Client: The target is the DUF6455 domain-containing protein from Thioclava.

Target sequence: MCAAKNLNRHAAMMNRMAQLMGADLSAEMAQGRLSGEGWKDALIRCTECTDPEACVVWLSERDPAQAPAEAPPSYCENRLMMSRLREAARARTEGVE

Starting minibinder: GEYKEEYKEEIDKLAKMLAKAYGEDEEEVKKFLEDNIDEIVKTMKKNGVSTEFLEFITIALFHMYVNKPGEFGENAVEEFFDLL

Predicted structure:
Amino acid sequence: MCAAKNLNRHAAMMNRMAQLMGADLSAEMAQGRLSGEGWKDALIRCTECTDPEACVVWLSERDPAQAPAEAPPSYCENRLMMSRLREAARARTEGVE
Amino acid sequence: GEYKEEYKEEIDKLAKMLAKAYGEDEEEVKKFLEDNIDEIVKTMKKNGVSTEFLEFITIALFHMYVNKPGEFGENAVEEFFDLL
């Protein structure tokens, strides 16, 4: 019953988290750095999060237009993926080609 | 299909982006998108997935099509959603 709203909420939270890491998830997928299966797996992990309300607060406190966050929250089920996105974004802004 | 016209701008954007990324002909990518958009959107709505995520779903299906063509059969779109 509420599964569909849960999927959409978590997909939005994932996109926002990635933006705060300095990345565009659709671009990562289009370039082959995140597969379609990888995106589905990340979404499933996000829906299994035990603390989505803390994540919403964490996201609401930040603005990707100002500066990327240093790291994802420690409780994020996707923190490894998000940390990799953050590291890749940092490499791009340091002028590596 | 009715969704081809509704999502024409998204289809044009995705065709350019994916053709460049995969080294494919833009017109052939556009045909893939146009041929599948109705099924993709209808299946998203059936599963309650917001159409704001159309870009992600479409890229995932295109990735399957070009990299695992044996898995992209008549039921590929529905099978993709069965795993969500």

Consultant: Every structure and binding effect here comes from computational prediction, with no laboratory measurement behind it.

Client: Assess whether F56W+L83F damages binding to the target.

Consultant: It does; predicted binding suffers. The binder's Phe56, on helix 3, lies against the target's Asn15, Leu25, Ser26, Met29 and Trp39, while Leu83, on helix 4, meets target Lys40. The larger rings may crowd these sites, but no reliable pose emerges to confirm that. The starting design remains the incumbent.

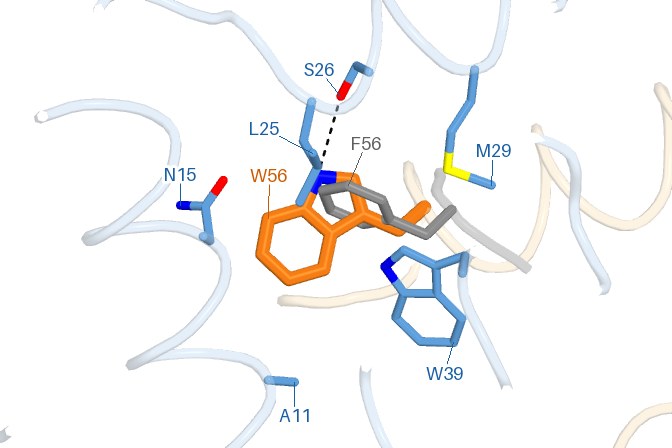
F56W, with the old side chain gray, the new one orange, and target Ala11, Asn15, Leu25, Ser26, Met29 and Trp39 blue. The close-ups each come from a single predicted structure, whose polar contacts are dashed; the description keeps to bonds found in a majority of the models.

Client: Can H63N be regarded as beneficial for engagement of the target?

Consultant: Yes, it is predicted to be beneficial. On helix 3, His63 rests against target Ser35. Asn63 keeps that contact and hydrogen-bonds to the backbone of target Gly36. That bond plausibly outweighs binder Glu55 and Phe56 losing touch with target Ser26 and Met29, respectively. This design becomes the incumbent.

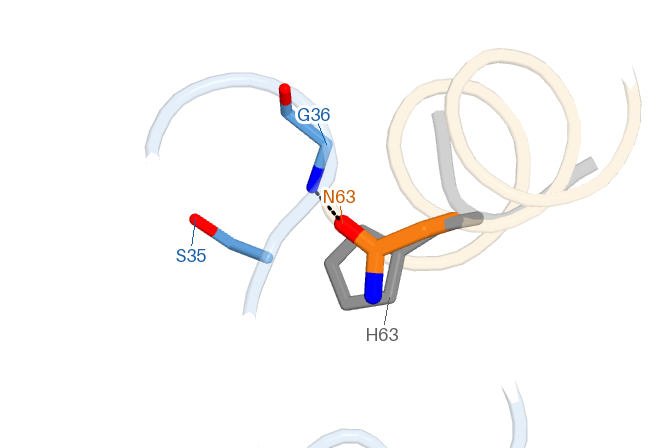
H63N beside target Ser35 and Gly36.

Client: Rate I59V+L84N as positive, negative, or null for affinity.

Consultant: Negative, going by the prediction. Ile59, on helix 3, covers target Met29 and Ala30, while the binder's terminal Leu84 has no consistent partner at this stage. Valine may cover that patch less well, though the pose is uncertain and either edit could be responsible.

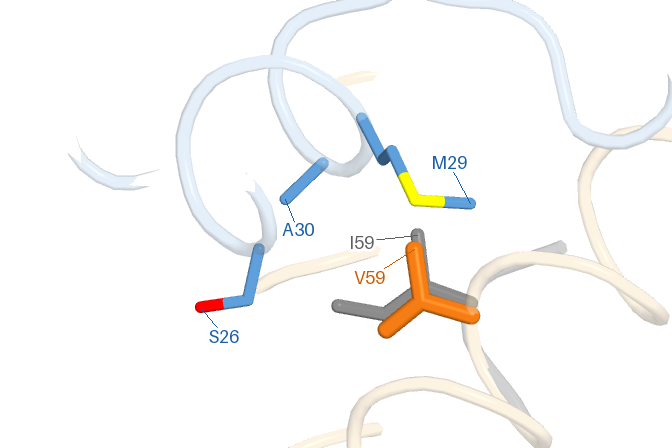
I59V with target Ser26, Met29 and Ala30.

Client: Does N47M+F80Y improve binding to the target?

Consultant: No, it makes modelled binding worse. Asn47, on helix 2, only grazes target Ala4. Phe80, on helix 4, contacts target Trp39 and Lys40, and its backbone hydrogen-bonds to that lysine. An added hydroxyl might be awkward to bury there, but the new complex is too uncertain to tell.

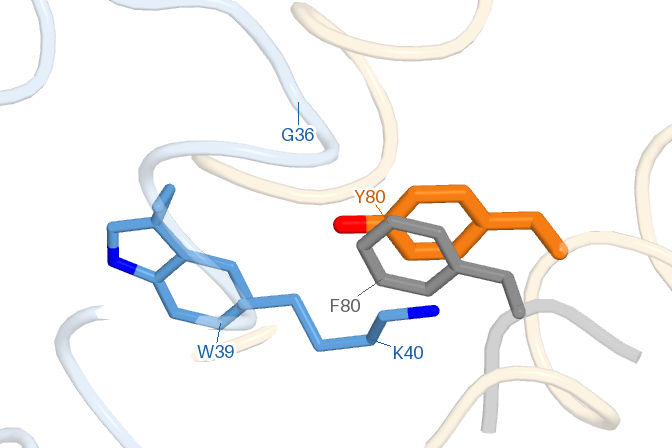
F80Y with target Gly36, Trp39 and Lys40.

Client: How does K68N+L83V alter the way the binder recognises the target?

Consultant: Predicted recognition is about unchanged. The binder's loop residue Lys68 gives up a salt bridge to target Glu37, and Val83 touches target Lys40 as leucine does. Binder Met64 gains contact with target Gly36 and Glu37, perhaps compensating. Neither edit is kept.

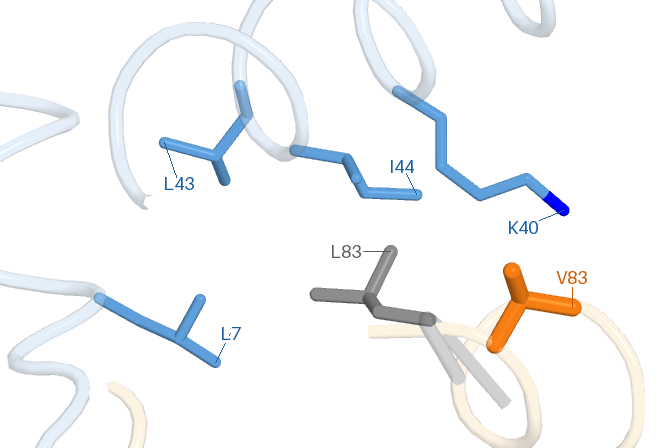
L83V among target Leu7, Lys40, Leu43 and Ile44.

Client: Can you tell me how binding shifts, if at all, with D25S+F56T?

Consultant: It shifts sharply upward in the prediction. Binder position 25, in a loop, has no lasting target contact before or after. Thr56 keeps target Trp39 but releases Asn15, Leu25 and Ser26. Meanwhile, binder Ala60 reaches target Met29, and binder Met64 reaches target Gly36 and Glu37. Removing the bulky ring may let helix 3 settle closer, though the two edits are not tested separately. Both enter the incumbent.

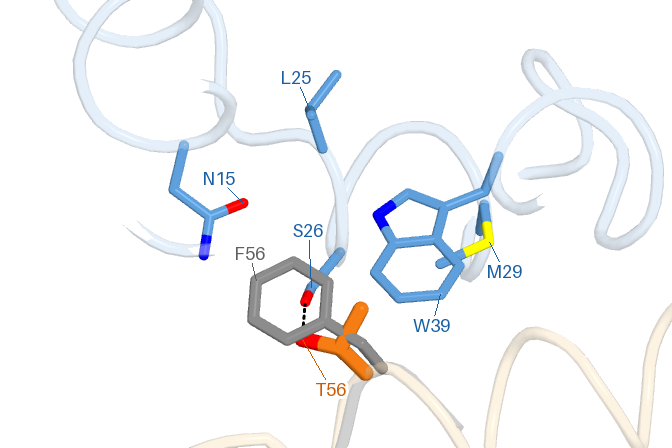
F56T with target Asn15, Leu25, Ser26, Met29 and Trp39.

Client: Assess whether V49T+A60P damages binding.

Consultant: It does; computed binding suffers badly. The binder's loop residue Val49 only brushes target Leu7 and Asn8, whereas Ala60 sits against target Met29 and Gly36. Proline lacks the backbone hydrogen that a helix needs and may distort helix 3, but there is no dependable pose to inspect.

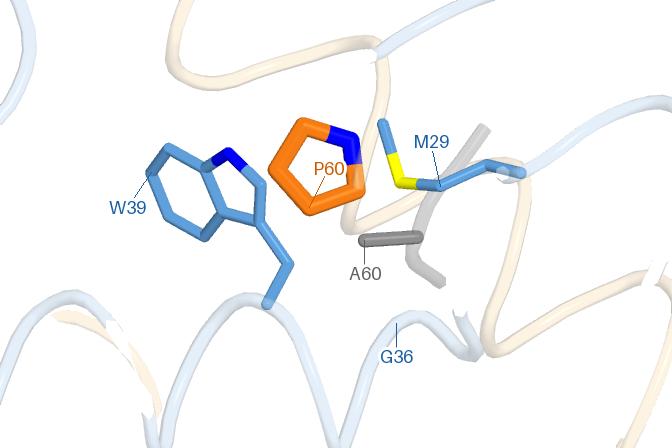
A60P facing target Met29, Gly36 and Trp39.

Client: Can F53N+K68G be regarded as beneficial?

Consultant: No, it is predicted to be highly detrimental. The binder's loop residue Phe53 spreads across target Asn8, Ala11 and Ala12, where small alanines leave room for a flat ring. The edits remove both that ring and the lysine that pairs with target Glu37. Either loss could matter, and the binder can no longer be placed with confidence.

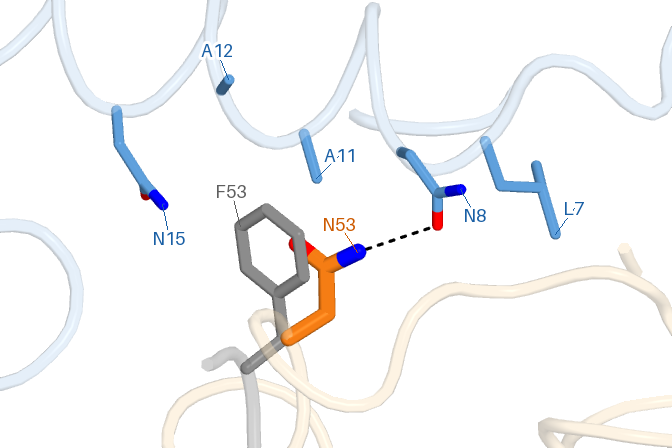
F53N with target Leu7, Asn8, Ala11, Ala12 and Asn15.

Client: Rate F80L+L83E as positive, negative, or null for affinity.

Consultant: Positive, according to the prediction. Leu83 by now only skims target Lys40 and Ile44; Glu83 lies along Lys40 and forms a salt bridge with it. Leu80 still touches that lysine, but loses the backbone bond to it and the contact with target Trp39.

Elsewhere, binder Val49 gains target Leu7, binder Ala60 trades target Gly36 for Trp39, and binder Met64 reaches Lys40, while binder Glu79 loses its backbone bond to that residue. Charge pairing is a plausible reason for the gain, but the credit belongs to both edits together, and both join the incumbent.

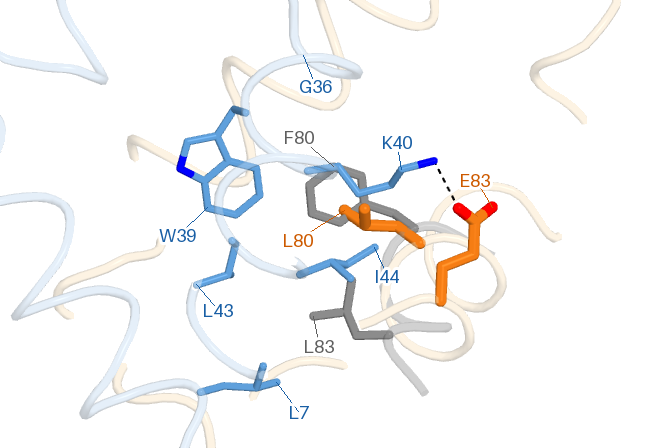
F80L+L83E with target Leu7, Gly36, Trp39, Lys40, Leu43 and Ile44.

Client: Does F53T+A60V improve binding?

Consultant: No, expected binding is much worse. Threonine probably cannot match the reach of Phe53 over target Asn8, Ala11 and Ala12, and branched valine may not fit where Ala60 meets target Met29 and Trp39. Without a trustworthy pose, both remain inferences.

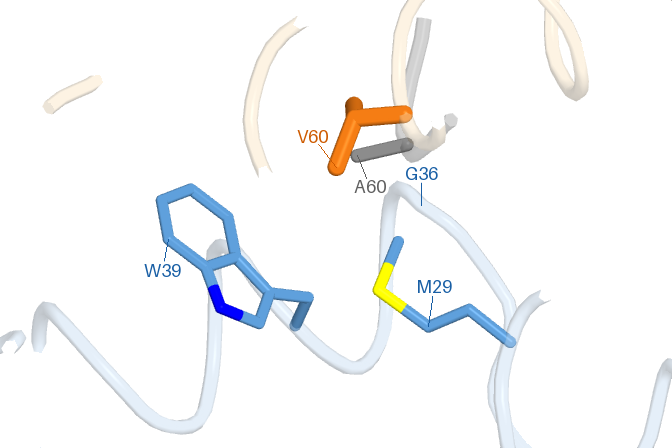
A60V facing target Met29, Gly36 and Trp39.

Client: How does S50A+F53I alter recognition of the target?

Consultant: Modelled recognition worsens greatly. In the binder's loop, Ala50 preserves serine's hydrogen bond to target Asn8, since the backbone supplies it. Ile53, however, retains only target Ala11, losing Asn8 and Ala12. Binder Val49 and Leu84 also lose target Leu7 and Ile44, respectively, although Thr56 gains a hydrogen bond to target Ser26. Hydrophobicity alone seems insufficient at position 53.

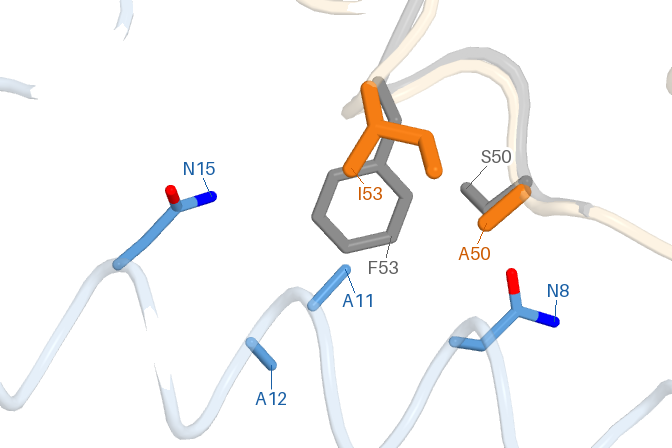
S50A+F53I with target Asn8, Ala11, Ala12 and Asn15.

Client: How does binding shift, if at all, with F81G+L84A?

Consultant: It is predicted to shift steeply downward. In the incumbent, Leu84 now nestles against target Leu7, Leu43 and Ile44, a hydrophobic patch that alanine is probably too short to fill. Binder Phe81 has no regular target partner, but glycine there could destabilise helix 4. The bound arrangement is unresolved.

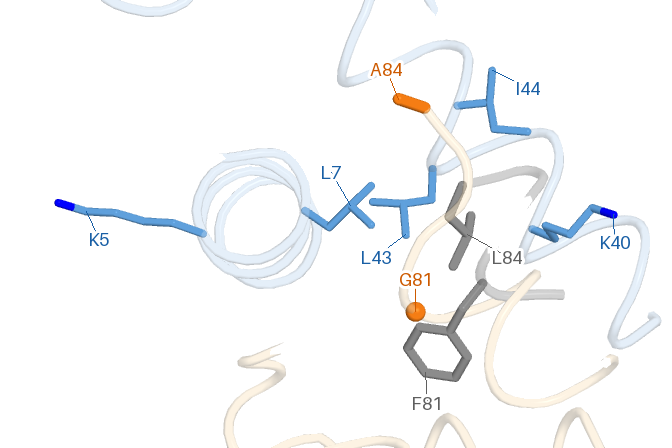
F81G+L84A with target Lys5, Leu7, Lys40, Leu43 and Ile44.

Client: Assess whether N67H+L84I damages binding.

Consultant: It does; predicted binding suffers. Asn67, on helix 3, has a glancing contact with target Ser35 that histidine does not sustain. Ile84 meets target Leu7, Leu43 and Ile44 just as leucine does, so the contacts do little to explain the decline.

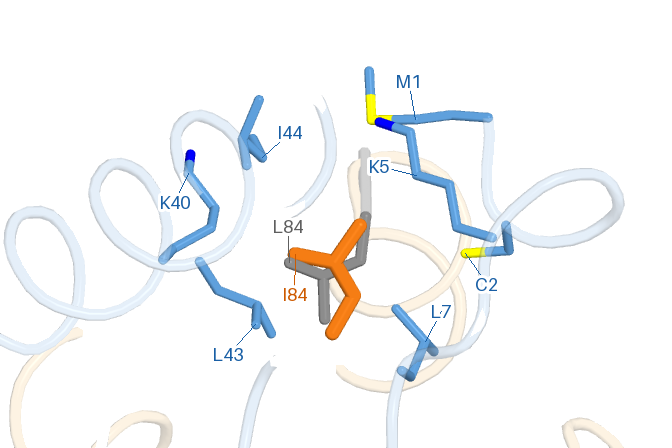
L84I with target residues including Leu7, Lys40, Leu43 and Ile44.

Client: Can A21L be regarded as beneficial for engagement?

Consultant: No, its computed effect is strongly detrimental. Ala21, on helix 1, sits against target Gln31, and with leucine no convincing pose is found. As this is a lone edit, it suggests that the site has little room for a larger side chain.

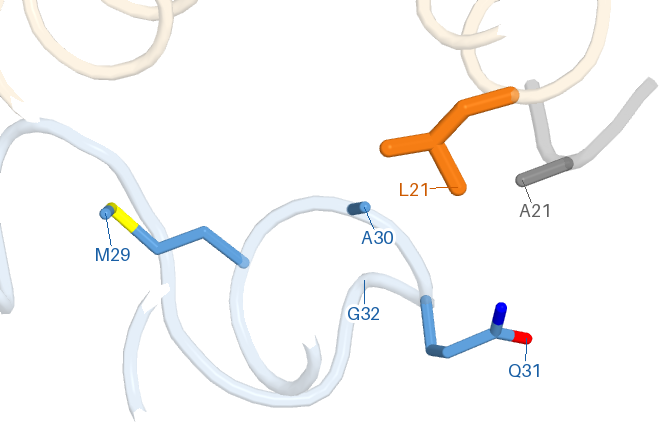
A21L beside target Met29, Ala30, Gln31 and Gly32.

Client: Rate E83Q+L84V as positive, negative, or null for affinity.

Consultant: Strongly negative, as modelled. Gln83 still lies along target Lys40 but has no charge for the salt bridge. The shorter Val84 keeps target Leu7 and Leu43 but misses Ile44. Both losses may contribute, and a new contact between binder Phe81 and target Leu7 apparently cannot offset them.

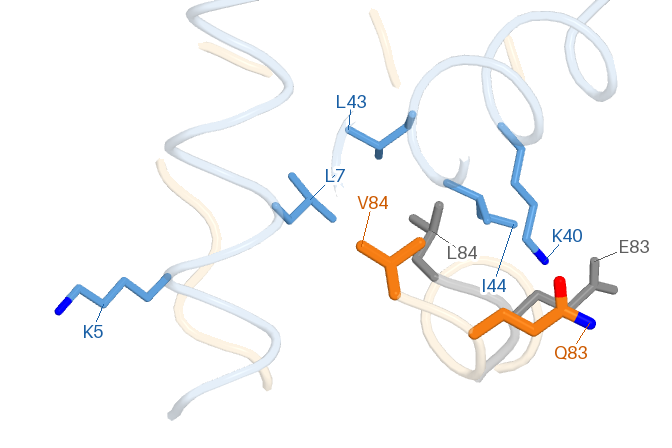
E83Q+L84V with target Lys5, Leu7, Lys40, Leu43 and Ile44.

Client: Does F53S improve binding to the target?

Consultant: No, it makes predicted binding far worse. A small polar group replaces the ring covering target Asn8, Ala11 and Ala12, and the binder's placement becomes uncertain. This edit isolates position 53 and supports the idea that its broad aromatic face matters.

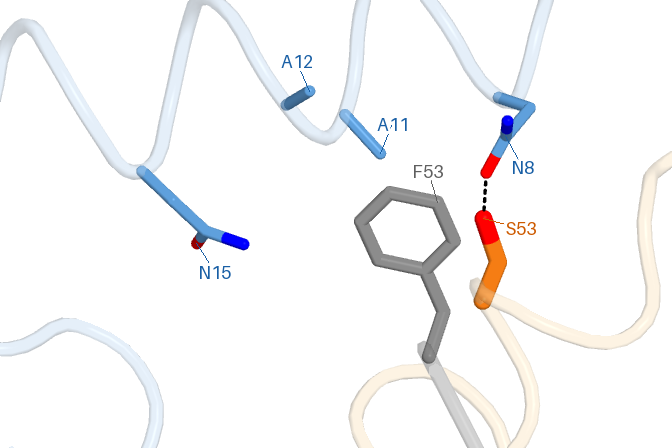
F53S with target Asn8, Ala11, Ala12 and Asn15.

Client: How does L18I alter recognition?

Consultant: Recognition worsens greatly in the prediction. Leu18, on helix 1, touches target Ala30; isoleucine, equal in size but branched nearer the backbone, does not hold that contact. Binder Met64 also loses target Lys40, while Thr56 gains a hydrogen bond to target Ser26. Side-chain shape may affect how the whole binder sits.

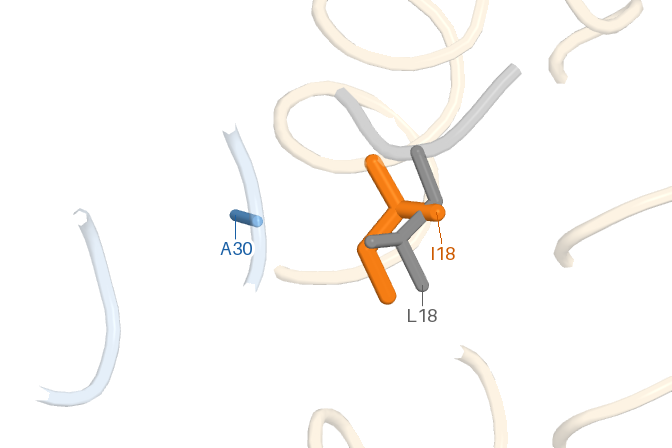
L18I beside target Ala30.

Client: Can you tell me how binding shifts with L18F+D82A?

Consultant: Expected binding shifts far downward. Phe18 loses leucine's contact with target Ala30, and binder Ile59 loses Ala30 too, although Thr56 again bonds to target Ser26. Position 82, on helix 4, has no stable target contact either way. A poorly fitting ring is plausible, but an indirect effect of D82A cannot be excluded.

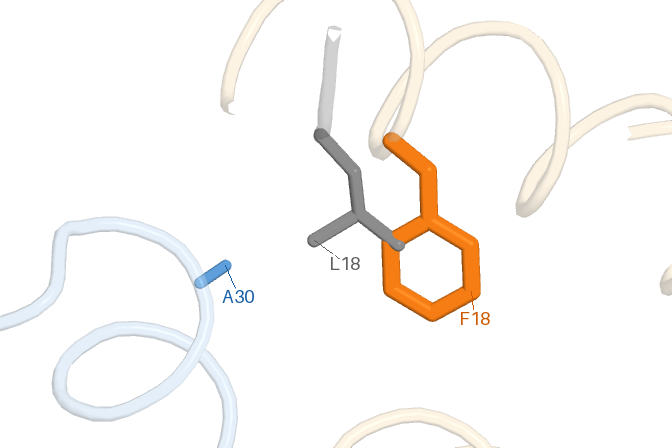
L18F beside target Ala30.

Client: Which design is best overall?

Consultant: The incumbent carrying D25S+F56T+H63N+F80L+L83E. It is predicted to bind far better than the start, with a confidently modelled interface.

Its sequence: GEYKEEYKEEIDKLAKMLAKAYGESEEEVKKFLEDNIDEIVKTMKKNGVSTEFLETITIALFNMYVNKPGEFGENAVEELFDEL

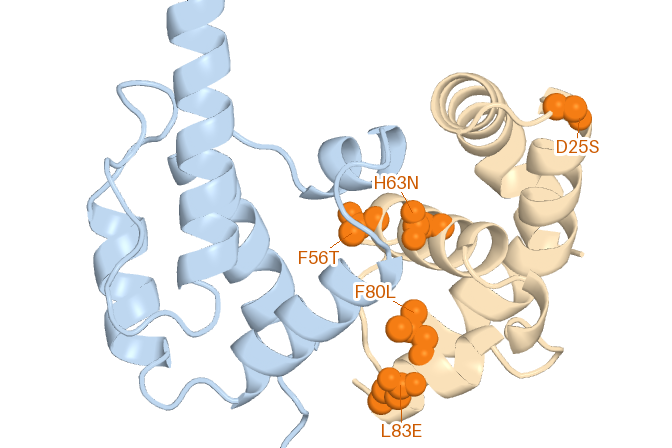
The whole final complex, with the target pale blue, the binder pale orange and side chains that differ from the start as orange spheres.

Client: What does this target want from a binder?

Consultant: The predictions favor phenylalanine at binder position 53, over target Asn8, Ala11 and Ala12, with the backbones of binder Gly48 and Ser50 bonding to that asparagine. Along helix 3, they favor compact Thr56 and Ala60 alongside Ile57 against target Trp39, Ile59 over target Met29 and Ala30, and Asn63 bonding to the backbone of target Gly36, with binder Met64 packed nearby.

On helix 1, Leu18 and small Ala21 suit target Ala30 and Gln31. Near the binder's end, the preferred combination is Leu80 and negatively charged Glu83 at target Lys40, with Leu84 on the target's Leu7, Leu43 and Ile44.

The predictions argue against removing the ring at binder position 53, reshaping Leu18 or enlarging Ala21. On the weaker evidence of paired edits, they also discourage bulky rings at 56, proline or valine at 60, neutralising Glu83 and replacing Leu84.